The target is an S26 family signal peptidase from Actinomycetes, possibly a single domain of the full protein. Enzymes of this family cut the signal peptides from exported proteins. The binder is a nanobody of 119 residues, and both chains are numbered straight along the sequence, not by an antibody scheme.

Target sequence: MIRIAVVDGSSMAPTLRDGDRVLVRRTRRVRRGDITLIAMPAGWILKRVTGLPGDAGVPPGTYHVLGDNADASIDSREFGCVPAAWVYGVVVRLMASSSKPVSG

Starting nanobody sequence: QVQLVESGGGLVQAGGSLRLSCAASGSISDDSARGWYRQAPGKQRELVAAIASDGTAMYADSVKGRFTISRDNAKNTVYLQMNSLKPGDTAVYYCNLLDIDDDDDGVYWGQGTQVTVSS

A model of the two together, with the target as the first chain:
Amino acid sequence: MIRIAVVDGSSMAPTLRDGDRVLVRRTRRVRRGDITLIAMPAGWILKRVTGLPGDAGVPPGTYHVLGDNADASIDSREFGCVPAAWVYGVVVRLMASSSKPVSG
Amino acid sequence: QVQLVESGGGLVQAGGSLRLSCAASGSISDDSARGWYRQAPGKQRELVAAIASDGTAMYADSVKGRFTISRDNAKNTVYLQMNSLKPGDTAVYYCNLLDIDDDDDGVYWGQGTQVTVSS
Repeated sequence: MIRIAVVDGSSMAPTLRDGDRVLVRRTRRVRRGDITLIAMPAGWILKRVTGLPGDAGVPPGTYHVLGDNADASIDSREFGCVPAAWVYGVVVRLMASSSKPVSG
Repeated sequence: QVQLVESGGGLVQAGGSLRLSCAASGSISDDSARGWYRQAPGKQRELVAAIASDGTAMYADSVKGRFTISRDNAKNTVYLQMNSLKPGDTAVYYCNLLDIDDDDDGVYWGQGTQVTVSS
């Protein structure tokens, strides 16, 4: 199952920028370094998995996640590891970014 | 369509306890994420606690060891047990959920319940 997500904000900059569209594959198979779409109770977020179950400081059934732009990211540094059940899937492709054409 | 109803708020002296409840009605997927957020006057809404469908919980650092989130799946209800309350816990508490299988963003909020902790 594939879903398109639109990046909102700068927490994953410069890897993903505000307005970028990404393809997300729904999966429970998550590897270190994957960018994941996560269903927090207050809304969807995109973060990179930096810790897996079994790593020091990562409880079973959870992931440690960070935004690529530390200055603009609220992530596991603030809310801790996220339950694996909330990870919808992984980003598999950056589609087109929403840049204005220079001429028509 | 999902409706969320909070209850259990009120006025309590510092050191006291309250138990908040959030009953959900309507059709909810098994994978729904459930949570409690709070907002004090002049501040932004912040996460307090959240719980996954399998019972895995997360907490804000400011409430760890004092608050416990739990869920009763048979009643579609989540609870927040709040112990050792401090005046800094004063806020409107909102329950919410995200239904991961919803076609839209899937986020639903309750109306909020006031918690006031007097010194």

The site on the target was mostly nonpolar. Its middle was a stretch running from A39 and M40 through P41, A42 and G43 to W44. Beside it stood W86, in a helix, with F79 and P83 nearby. In the starting design, the binder's A33 (CDR1) and A50 (CDR2) both lay against target P41 and W86, M58 (CDR2) touched F79 and W86, and L98 (CDR3) covered much of the central stretch. At the edge, binder D31 formed a salt bridge with target R28. The structures and the effects on binding are all presumably reasonable guesses from a structure prediction model; none of them was measured.

Trial 1 made the swaps A33I/M58L, one in CDR1 and one in CDR2. Computed binding went up, and the pair became the new baseline. A33 had touched target P41 and W86; I33 kept both and added A39 and M40. L58 held on to F79 and W86 while gaining M40 and V82. Elsewhere, the binder's L47 reached F79, and D61 formed a backbone-to-backbone hydrogen bond with E78, although N96 and D105 each lost a hydrogen bond. Greater nonpolar contact probably outweighed those losses, but the trial could not divide the credit between the two swaps.

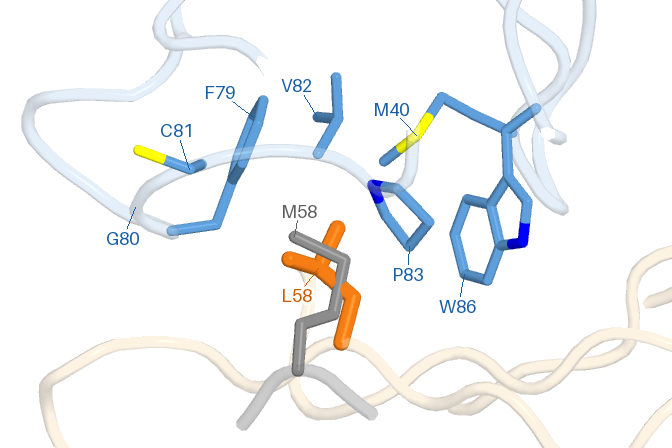
Close-up of M58L in the binder, with the old side chain in gray, the new one in orange and target residues M40, F79, G80, C81, V82, P83 and W86 in blue. Throughout, dashed lines are the polar contacts of just the one model drawn; the text counts only contacts that most of the models share.

Trial 2 made the swap L58Y, in CDR2. The variant was predicted to bind far more weakly, so the baseline stayed as it was. L58 had been nestled among target M40, F79, V82 and W86. With tyrosine, the model gave no reliable placement, so there are no new contacts to compare. The larger, flat aromatic ring may not have fitted the space that leucine filled.

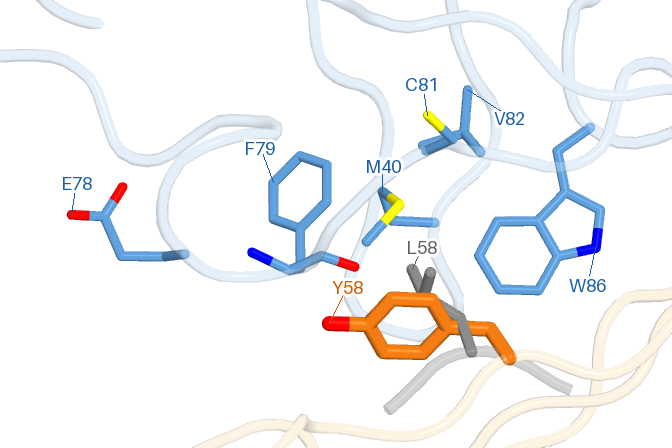
Close-up of L58Y in the binder, with target residues M40, E78, F79, C81, V82 and W86.

Trial 3 made the swap T56S, also in CDR2. Predicted affinity increased, and S56 was carried forward. T56 had rested against target P83 and W86. The smaller serine kept its contact with P83 and met W86 through a hydrogen bond instead, while neighboring L58 lost its touch on V82. The new hydrogen bond is a plausible reason for the gain.

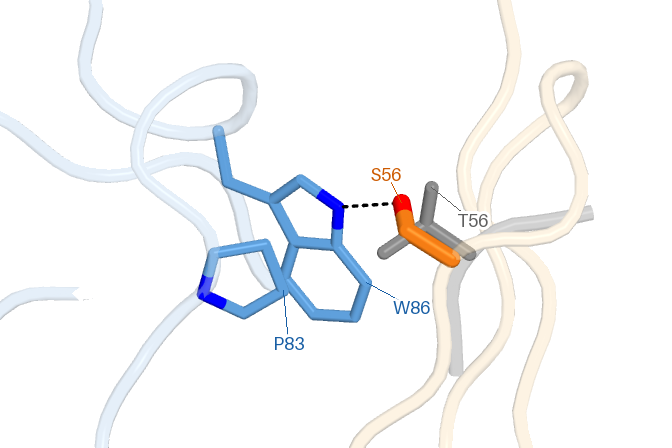
Close-up of T56S in the binder, with target residues P83 and W86.

Trial 4 made the swap G35A, at the end of CDR1. It was expected to hurt binding badly, and the baseline did not change. G35 had only grazed target P41, and the model could not settle on a pose once alanine was there. Alanine adds just one methyl group, so the likeliest reading is that this spot had no room for a side chain.

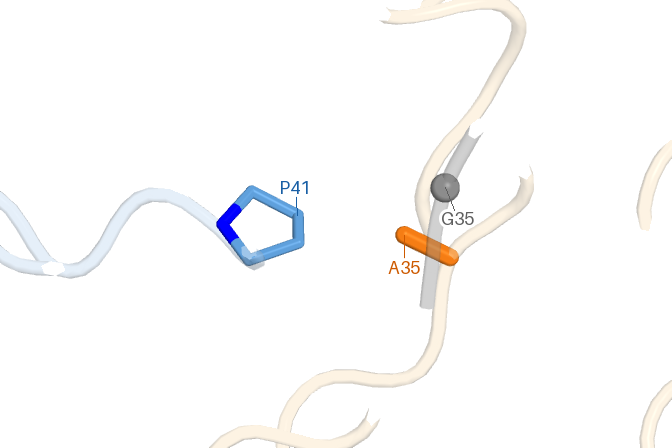
Close-up of G35A in the binder, with target residue P41.

Trial 5 made the swaps A57T/D99N, in CDR2 and CDR3. The double variant was predicted to bind more tightly and became the baseline. Neither position explains much by itself: residue 57 skimmed target P83 and W86 before and after, and residue 99 had no lasting contact with the target in either form. The one visible gain lay elsewhere, where the binder's L98 formed a backbone-to-backbone hydrogen bond with P41. Which swap helped, and how, remains open.

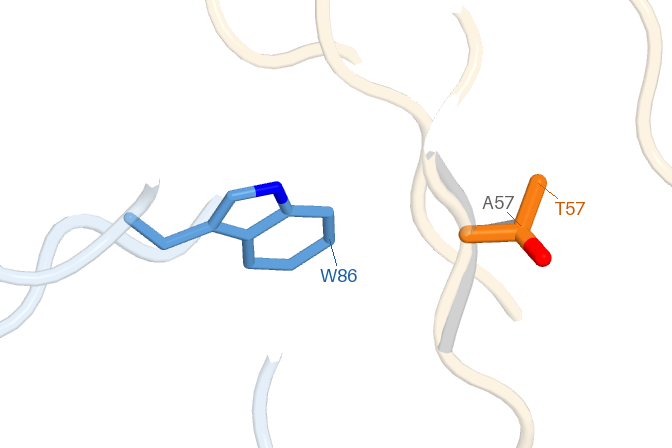
Close-up of A57T in the binder, with target residue W86.

Trial 6 made the swaps A52Y/I100Y/D105V, the first in CDR2 and the others in CDR3. Computed binding went down steeply, and all three were dropped. In the baseline, A52 touched target W86 and I100 lay against W44. D105 did more, with a salt bridge to R3 and both a hydrogen bond and packing at W44. No dependable pose came back for the variant. Valine has no charge with which to pair with R3, which may be part of the cause, but two added tyrosines could have done as much harm.

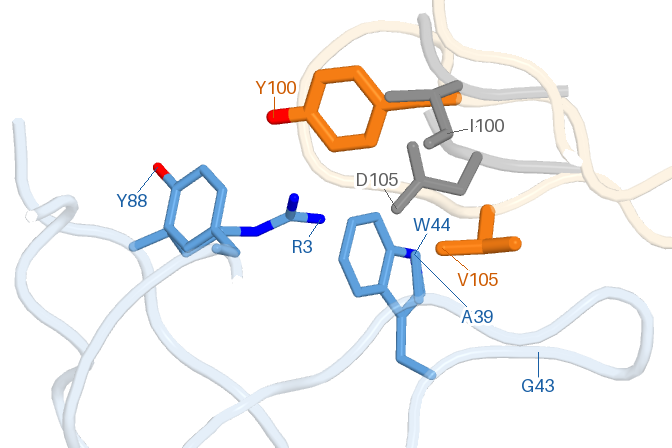
Close-up of D105V and I100Y, the variant laid onto the earlier design's pose, with target residues R3, A39, G43, W44 and Y88.

Trial 7 made the swaps I33N/I100T, in CDR1 and CDR3. A large drop in predicted affinity followed, and the baseline was kept. Here the new contacts could be seen. N33 used its side chain to hydrogen-bond to the backbone of target A39 and still touched P41, but it gave up W86. T100 stayed against W44, and the backbone hydrogen bond between L98 and P41 disappeared. One new polar contact probably did not repay the lost nonpolar packing around position 33, though the swaps were not tested apart.

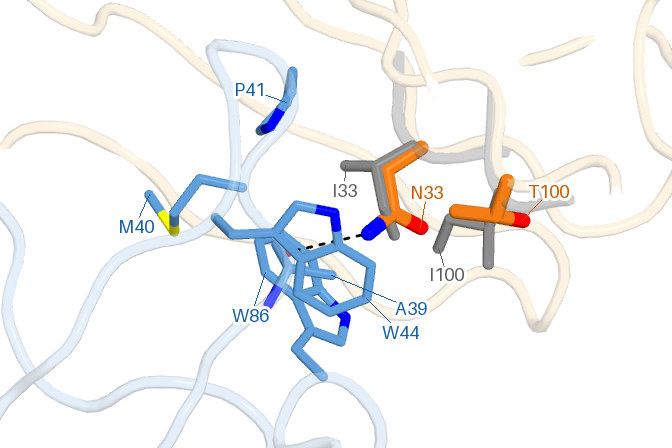
Close-up of I33N and I100T in the binder, with target residues A39, M40, P41, W44 and W86.

Trial 8 made the swaps L58F/Y59F, neighbors in CDR2. The pair was expected to hurt binding severely, and neither was kept. L58 still had target M40, F79, V82 and W86 around it, whereas Y59 only brushed E78 and F79. The variant had no trustworthy pose. Since L58 had far more contact to lose, the bulk of phenylalanine there is the likelier problem, but this trial alone could not show it.

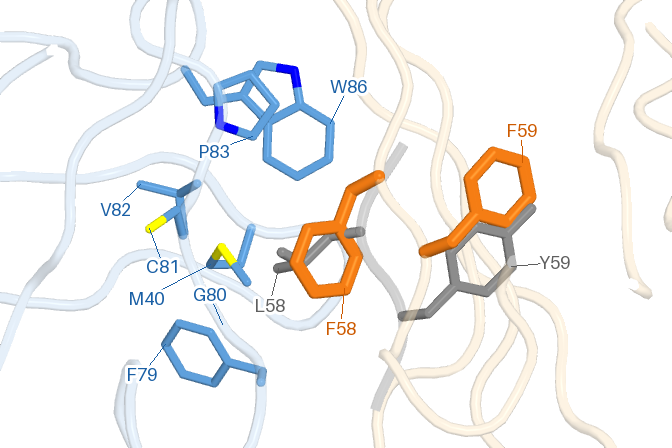
Close-up of L58F and Y59F in the binder, with target residues M40, F79, G80, C81, V82, P83 and W86.

Trial 9 made the swaps I33W/A52W, in CDR1 and CDR2. The variant was predicted to bind much more weakly, leaving the baseline in place. I33 had been in contact with target A39, P41 and W86, and A52 with W86 as well. Two tryptophans, among the largest side chains there are, were now aimed at the same part of the target, and the model lost a clear placement. Crowding is the simplest explanation, with no way to say which tryptophan mattered more.

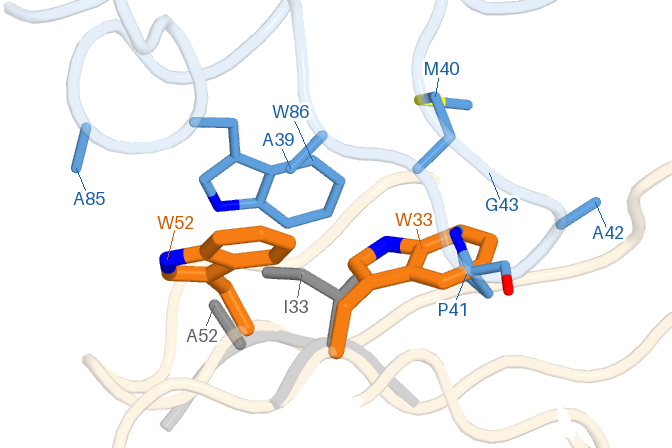
Close-up of I33W and A52W, the variant laid onto the earlier design's pose, with target residues A39, M40, P41, A42, G43, A85 and W86.

Trial 10 made the swaps L58Y/L97F, in CDR2 and CDR3. Predicted affinity decreased greatly, and the baseline held. L97 had done no more than graze target P41, while L58 was deep in its nonpolar surroundings. Once again no firm pose emerged. L58Y had already failed alone in trial 2, so it could account for this result by itself, and the trial says little about L97F.

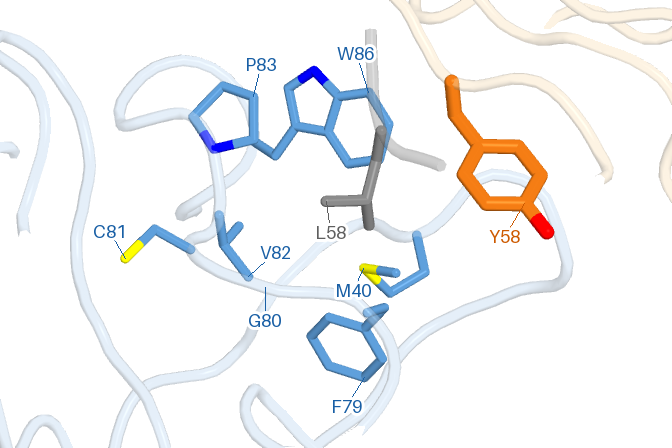
Close-up of L58Y in the binder, with target residues M40, F79, G80, C81, V82, P83 and W86.

Trial 11 made the swap S56G, in CDR2. Computed binding fell a long way, and S56 stayed. That serine had been touching target P83 and hydrogen-bonding to W86. Glycine has no side chain to do either, and the variant could not be placed with confidence. This agrees with trial 3, where the gain came with the hydrogen bond to W86.

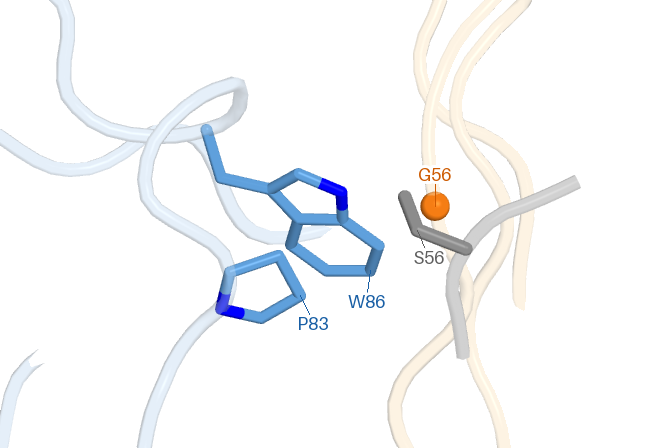
Close-up of S56G in the binder, with target residues P83 and W86.

Trial 12 made the swaps R34L/T57L/I100M, one in each CDR. Together they were expected to hurt binding badly, and none was carried forward. L34 and L57 kept the same faint contacts as the residues they replaced, with target P41 for the first and with P83 and W86 for the second. The clearer change was in CDR3, where M100 left W44 for A39 and the L98 backbone hydrogen bond to P41 was lost. Losing the packing on W44 may have mattered, but the three swaps were never separated.

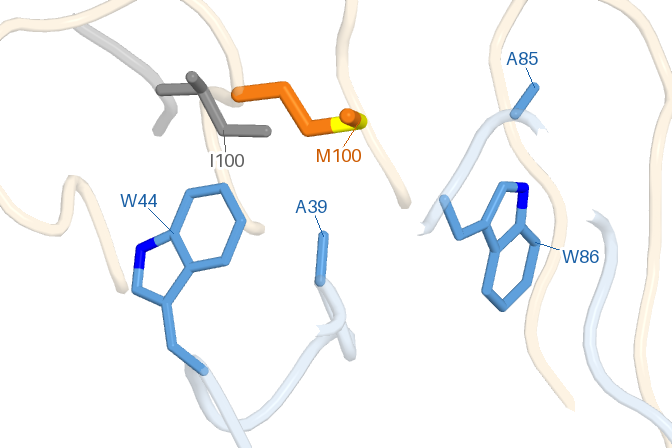
Close-up of I100M in the binder, with target residues A39, W44, A85 and W86.

Trial 13 made the swap A50Q, in CDR2. The variant was predicted to bind far more weakly, and alanine remained. A50 had sat snugly against target P41 and W86. Glutamine is longer and polar, and the model found no convincing pose for it. A small, nonpolar residue seems to be what this spot accepts.

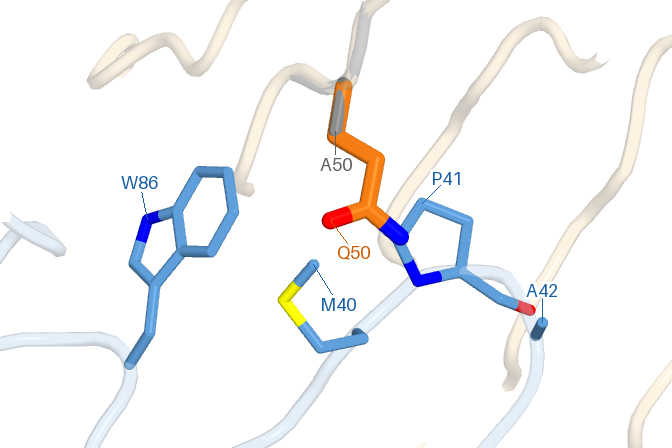
Close-up of A50Q, the variant laid onto the earlier design's pose, with target residues M40, P41, A42 and W86.

Trial 14 made the swaps D30S/D31N/R34M, all in CDR1. Computed binding went up, and the three together became the new baseline. By this stage D31 no longer held its starting salt bridge with target R28, and neither residue 30 nor residue 31 had a steady contact before or after. M34 grazed P41 just as R34 had. The contacts therefore do not explain the gain, and no one swap can claim it.

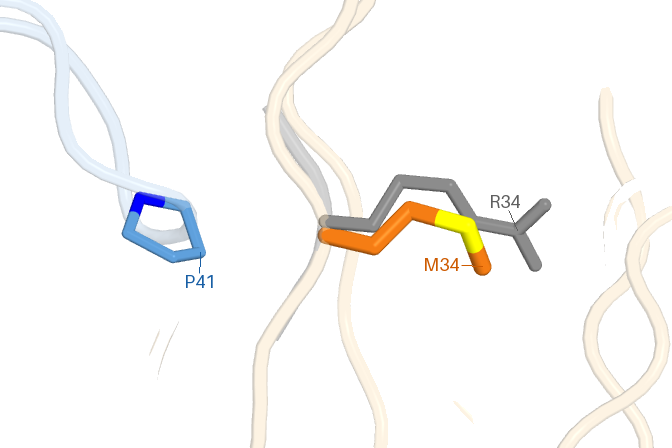
Close-up of R34M in the binder, with target residue P41.

Trial 15 made the swaps I33R/L98E, in CDR1 and CDR3. A very large loss of predicted affinity resulted, and the baseline was unchanged. I33 had rested on target A39, P41 and W86. L98 had covered A39, M40, P41, G43 and W44, with its backbone hydrogen-bonded to P41. The variant had no credible pose. Placing two charged side chains against such a nonpolar surface probably cost more than it could return, although the share of each is unknown.

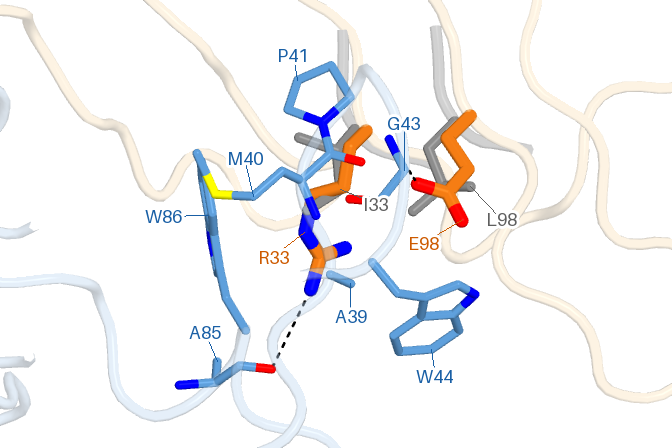
Close-up of L98E and I33R in the binder, with target residues A39, M40, P41, G43, W44, A85 and W86.

Trial 16 made the swap L58F, in CDR2, this time alone. It was predicted to bind much more weakly, and L58 stayed. The leucine's contacts with target M40, F79, V82 and W86 were again replaced by no reliable pose. Phenylalanine lacks tyrosine's hydroxyl, so polarity cannot be the whole problem here; the shared aromatic bulk is the better suspect. The result also means that L58F was enough to explain the failure of trial 8.

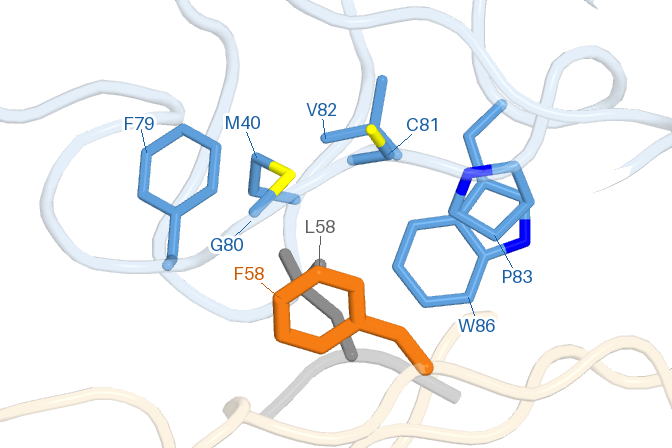
Close-up of L58F in the binder, with target residues M40, F79, G80, C81, V82, P83 and W86.

The best design was the one set in trial 14, carrying A33I, M58L, T56S, A57T, D99N, D30S, D31N and R34M. It was predicted to bind far more tightly than the starting nanobody, with a confident modelled interface.

Final nanobody sequence: QVQLVESGGGLVQAGGSLRLSCAASGSISSNSIMGWYRQAPGKQRELVAAIASDGSTLYADSVKGRFTISRDNAKNTVYLQMNSLKPGDTAVYYCNLLNIDDDDDGVYWGQGTQVTVSS

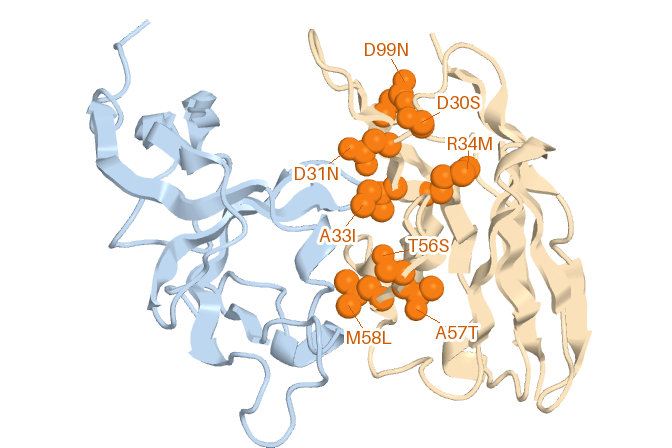
The whole final complex, with the target in pale blue, the binder in pale orange and the side chains that differ from the start shown as orange spheres.

What the predictions favored for this target was a close-fitting nonpolar core with a few well-placed polar contacts around it. Position 58 gave the firmest lesson: leucine suited the space between M40, F79, V82 and W86, while tyrosine and phenylalanine each failed alone. Position 33 favored isoleucine against A39, P41 and W86; asparagine, arginine and tryptophan all came out badly there, though always alongside another swap. Leucine at 98 covered the central stretch, and glutamate there was tried only together with I33R.

Small residues mattered just as much. Alanine at 50 and glycine at 35 were best left alone, as single swaps to glutamine and alanine showed. Alanine at 52 also looked worth keeping, though tyrosine and tryptophan were tried there only in company. At 56, serine was favored for its contact with P83 and its hydrogen bond to W86, and glycine was to be avoided.

In CDR3, isoleucine at 100 against W44 and aspartate at 105, paired with R3 and bonded to W44, were the safer choices, but their replacements were tested only in combinations. N96, whose side chain hydrogen-bonded to the backbone of P41, and Y37, which did the same at A42, were never varied and seemed sensible to keep. The gains that came with the changes at 30, 31, 34, 57 and 99 had no clear explanation in the contacts, so they are better kept as sets than read as rules. Above all, the predictions warned against adding bulk, charge or extra polarity where the binder meets P41 and W86.